Nanobody variants against a Glomeraceae HTH myb-type domain-containing protein

Target sequence: MKKKFSPVVDSIIKRGMSKGDHQPRRFARISKCLPQYNPKQIRNRWREKLDPNLCHDPLSEREKQFIIQWISISKMKQKNDRISWVCLRHDLKTKFYITRPENVLKNYWYSRQRRLGEPAREGPSNKPAIPYLLNY

Starting nanobody (VHH): QLQLVESGGGLVQPGGSLRLSCEASGFDVDLYLMAWYRQAPGKQRELVAFIFVSFPINYADSVKGRFTISRDNAKNTVYLQMNSLRPEDTAIYYCAKYNLYSPDNKNIYWGKGTPVTVSS

The site was a helical surface of the target, with hydrophobic F66, W70 and I73 among polar and charged residues such as R62, Q69, S72, K77, D91 and K95. Numbering is sequential along each chain, not an antibody scheme. Swapped residues are always the binder's, and the partners they touch are the target's. All structures were predicted, and each swap was judged by a computed interface score, not by experiment.

The first design made K106P in CDR3, where the lysine had no stable partner. The predicted effect was positive, making this the current lead. Proline had no stable partner either, but the pose shifted: binder Y101 gained a backbone hydrogen bond to R112, and binder P103 settled against S72. The benefit was probably indirect, through loop shape.

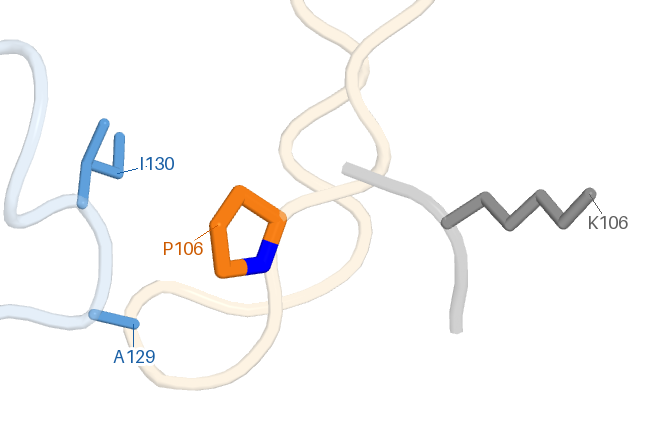
K106P near target A129 and I130, with the old side chain gray, the new one orange and target residues blue. Dashes in these pictures mark polar contacts in a single prediction; the text follows the consensus of the predictions, so the two can differ.

Next came F52L in CDR2, whose phenylalanine lay against Q69, W70 and I73. The modelled interface deteriorated sharply, and the swap was dropped. No reliable pose emerged, so one can only infer that leucine was a poor substitute for the broad ring on this patch.

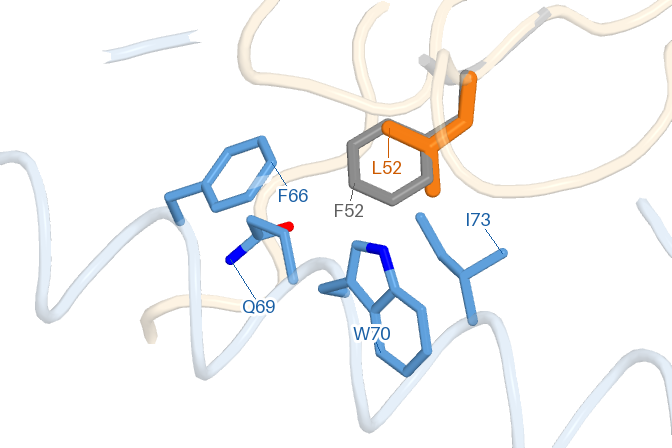
F52L beside target F66, Q69, W70 and I73.

Y101M+P106L changed a tyrosine that touched L116 and made a backbone hydrogen bond to R112, along with the contact-free proline. The pair ranked better and became the current lead. M101 kept the backbone bond, L106 reached I130, and binder Y32 picked up Q65. The new hydrophobic contact may have helped, though neither swap was tested alone.

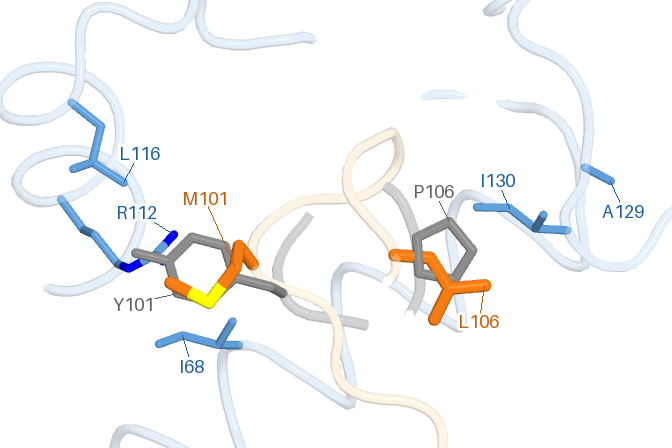
Y101M+P106L with target R112, L116 and I130.

F55H replaced a CDR2 ring that spanned W70, I73, S74 and K77. It was inferior by the score. Histidine held only I73 and K77, and binder S54 lost its hydrogen bond to D91. A smaller, more polar ring apparently covered this surface less well.

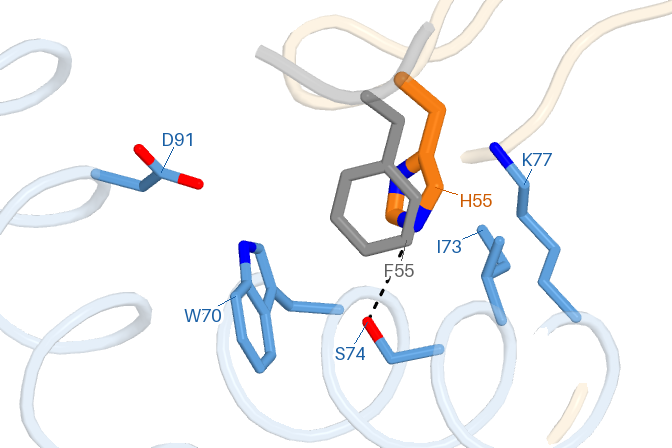
F55H among target W70, I73, S74, K77 and D91.

In CDR3, L100S replaced a leucine that rested on S72, I73 and M76 and had a backbone hydrogen bond to Q69. The predicted effect was negative. Serine kept that bond and added one to S72, which seemingly could not make up for the lost nonpolar packing.

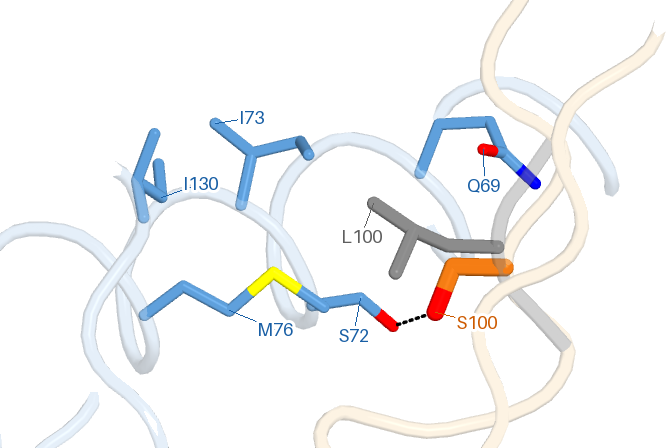
L100S with target Q69, S72, I73 and M76.

L31Y+L100T altered the same leucine together with CDR1's L31, which sat against F66 and K95. This design ranked far worse and could not be placed reliably on the target. Crowding at 31 or reduced packing at 100 could have been responsible, but there were no contacts to judge from.

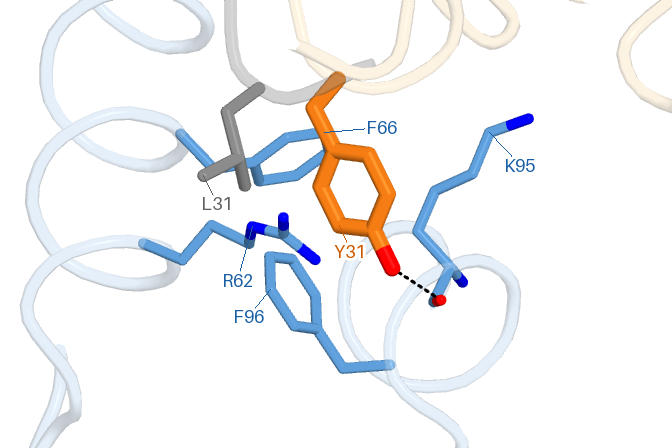
L31Y near target R62, F66, K95 and F96.

Y98I+L100I paired another swap of that leucine with one at a tyrosine that only grazed Q69 and I130. The modelled interface deteriorated. I100 retained the packing and added I130 but lost the backbone bond to Q69, while I98 stayed peripheral. Binder P103 also left S72 and K75. Branching near the backbone may have disturbed the loop at either position.

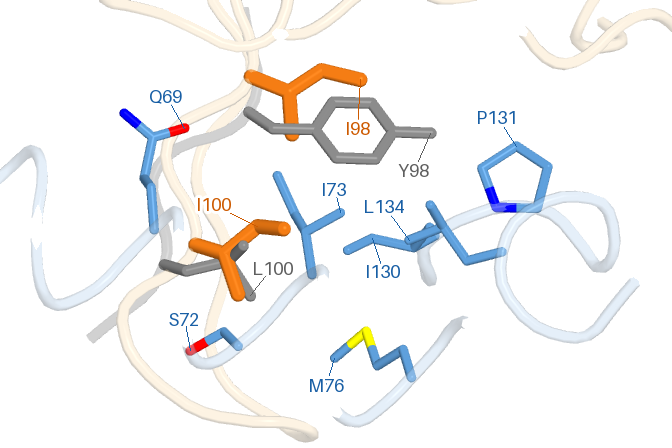
Y98I+L100I with target Q69, S72, I73, M76 and I130.

P56A changed a CDR2 proline that just brushed K77. The ranking was essentially unchanged, and the current lead stayed. Alanine found no lasting partner, and several contacts elsewhere disappeared while binder F52 gained F66. The proline ring therefore seemed dispensable.

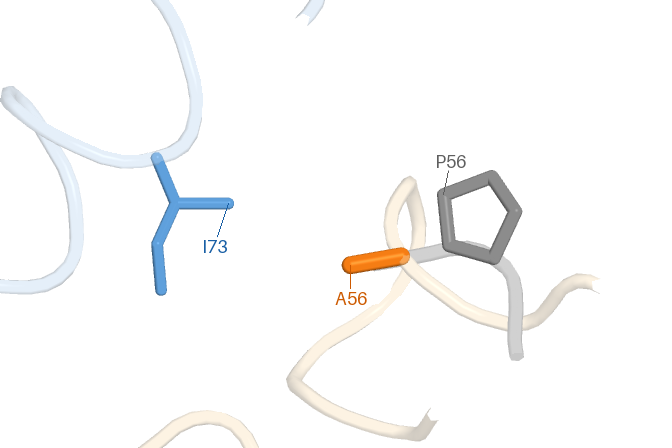
P56A near target I73.

S54Y+L100Y put tyrosines in place of the serine bonded to D91 and the leucine on S72, I73 and M76. The result was superior by the score, and both swaps joined the current lead. In a shifted pose, Y54 lay against F66, D91, T94 and K95 and hydrogen-bonded to the K95 backbone. Y100 kept Q69, S72 and I73 but not M76. The wider reach of Y54 is a plausible explanation, though the pair cannot be separated.

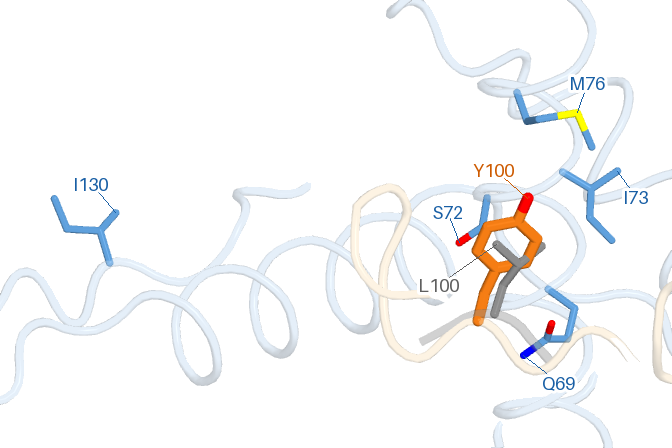
L100Y beside target Q69, S72, I73 and M76.

N58K+S102R replaced an asparagine hydrogen-bonded to K77 and a serine in faint contact with S72 and Q113. The predicted effect was neutral, so neither was kept. K58 lost K77, while R102 leaned on L116 and bonded to its backbone. Loss and gain may have cancelled.

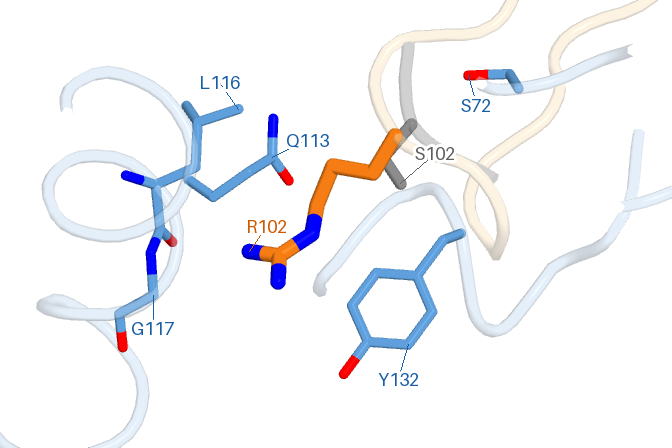
S102R with target S72, Q113 and L116.

L31F+F55L exchanged residue types between the leucine on R62, F66 and K95 and the phenylalanine on W70, I73, S74 and K77. It ranked worse than the current lead. F31 added F96, but L55 lost W70 and S74, just as histidine had. That parallel suggests a cost at 55 without clearing the swap at 31.

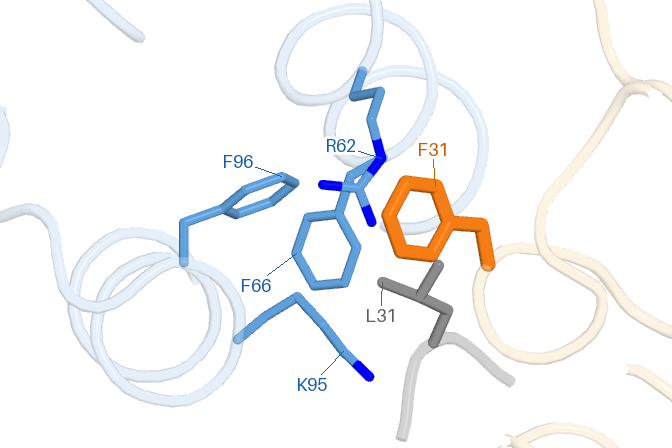
L31F among target R62, F66, K95 and F96.

In F50Y+P103A, the old phenylalanine touched M76 and K77, and the proline touched S72, K75 and W109. The modelled interface held about level, and the current lead stood. Y50 hydrogen-bonded to K77 and A103 made a backbone bond to S72, so polar contacts perhaps compensated for the lost packing.

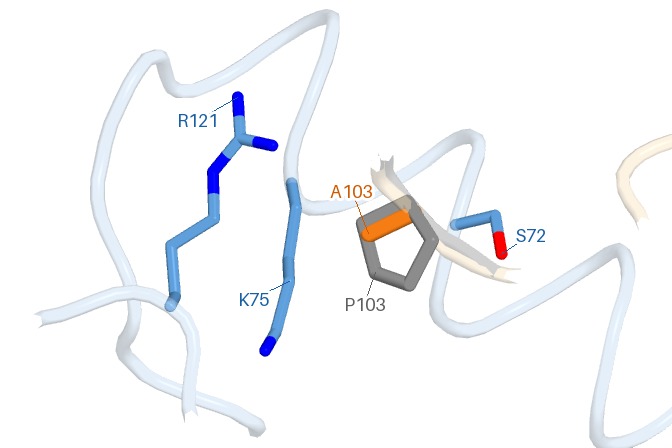
P103A near target S72, K75 and R121.

S102Q revisited the serine at the fringe of S72 and Q113. By the score it was a near tie, and it was not retained. Glutamine hydrogen-bonded to R112 and Q113 and touched L116. These added contacts do not explain the flat result.

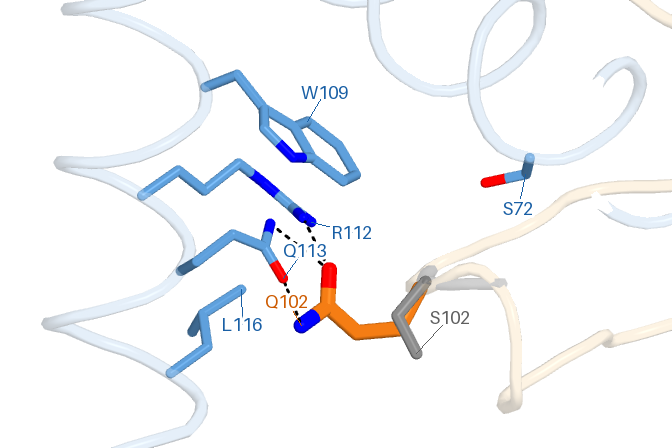
S102Q with target R112, Q113 and L116.

D28E+Y98F changed a CDR1 aspartate salt-bridged to R62 and the tyrosine skimming Q69. The ranking hardly moved, leaving the current lead in place. E28 kept the bridge and F98 remained marginal, so both swaps probably preserved the relevant chemistry.

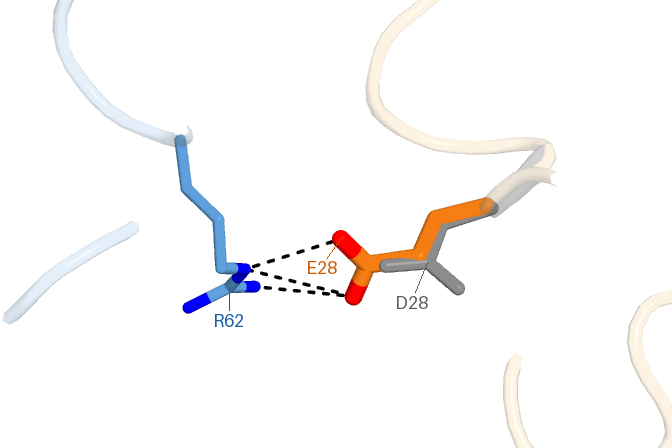
D28E beside target R62.

L31Y+Y32N altered CDR1 neighbours, the leucine on R62, F66 and K95 and the tyrosine on Q65 and Q69. The predicted effect was strongly negative. Y31 kept its partners and hydrogen-bonded to R62, but N32 had no stable contact, and binder F52 and V53 came off F66 as the pose shifted. Extra bulk at 31, the missing ring at 32, or both may have unseated the loops.

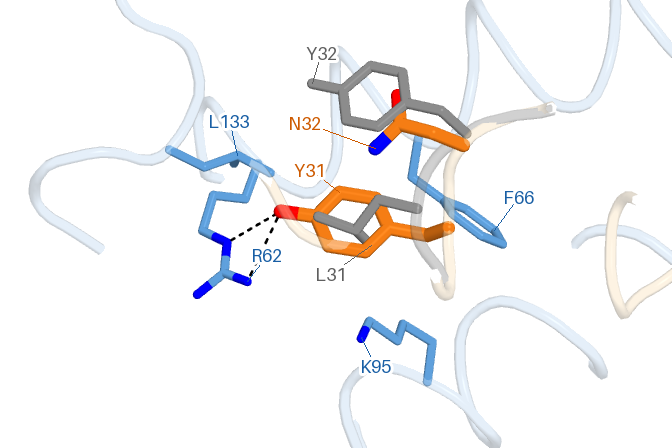
L31Y+Y32N with target R62, F66 and K95.

The best design overall carried S54Y+L100Y+Y101M+K106L. It ranked far better than the start and had a confidently predicted interface.

Its sequence: QLQLVESGGGLVQPGGSLRLSCEASGFDVDLYLMAWYRQAPGKQRELVAFIFVYFPINYADSVKGRFTISRDNAKNTVYLQMNSLRPEDTAIYYCAKYNYMSPDNLNIYWGKGTPVTVSS

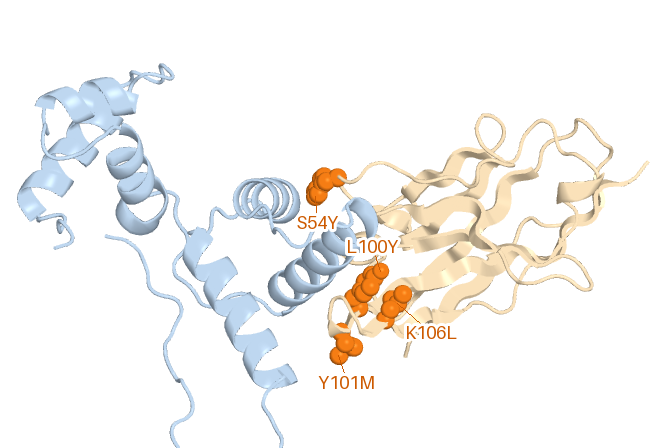
The final complex, with the target pale blue, the binder pale orange and side chains that differ from the start as orange spheres.

For this target, the predictions favored an aromatic CDR2: F52 and F55 over the target's W70 and I73, with Y54 reaching toward F66 and K95. In CDR1 they favored acidic residues at 28 and 30 facing target R62 and K95, alongside L31 and Y32. In CDR3 they favored leucine or tyrosine at 100, covering target I73 while keeping the backbone bond to Q69. Binder positions 50, 56, 58, 102 and 103 tolerated the swaps tried, and extra hydrogen bonds alone brought no clear gain. The predictions argued against smaller side chains at 52 or 55 and small polar ones at 100. Less certainly, because those swaps came in pairs, they also disfavored aromatics at 31, loss of the ring at 32 and beta-branched residues at 100.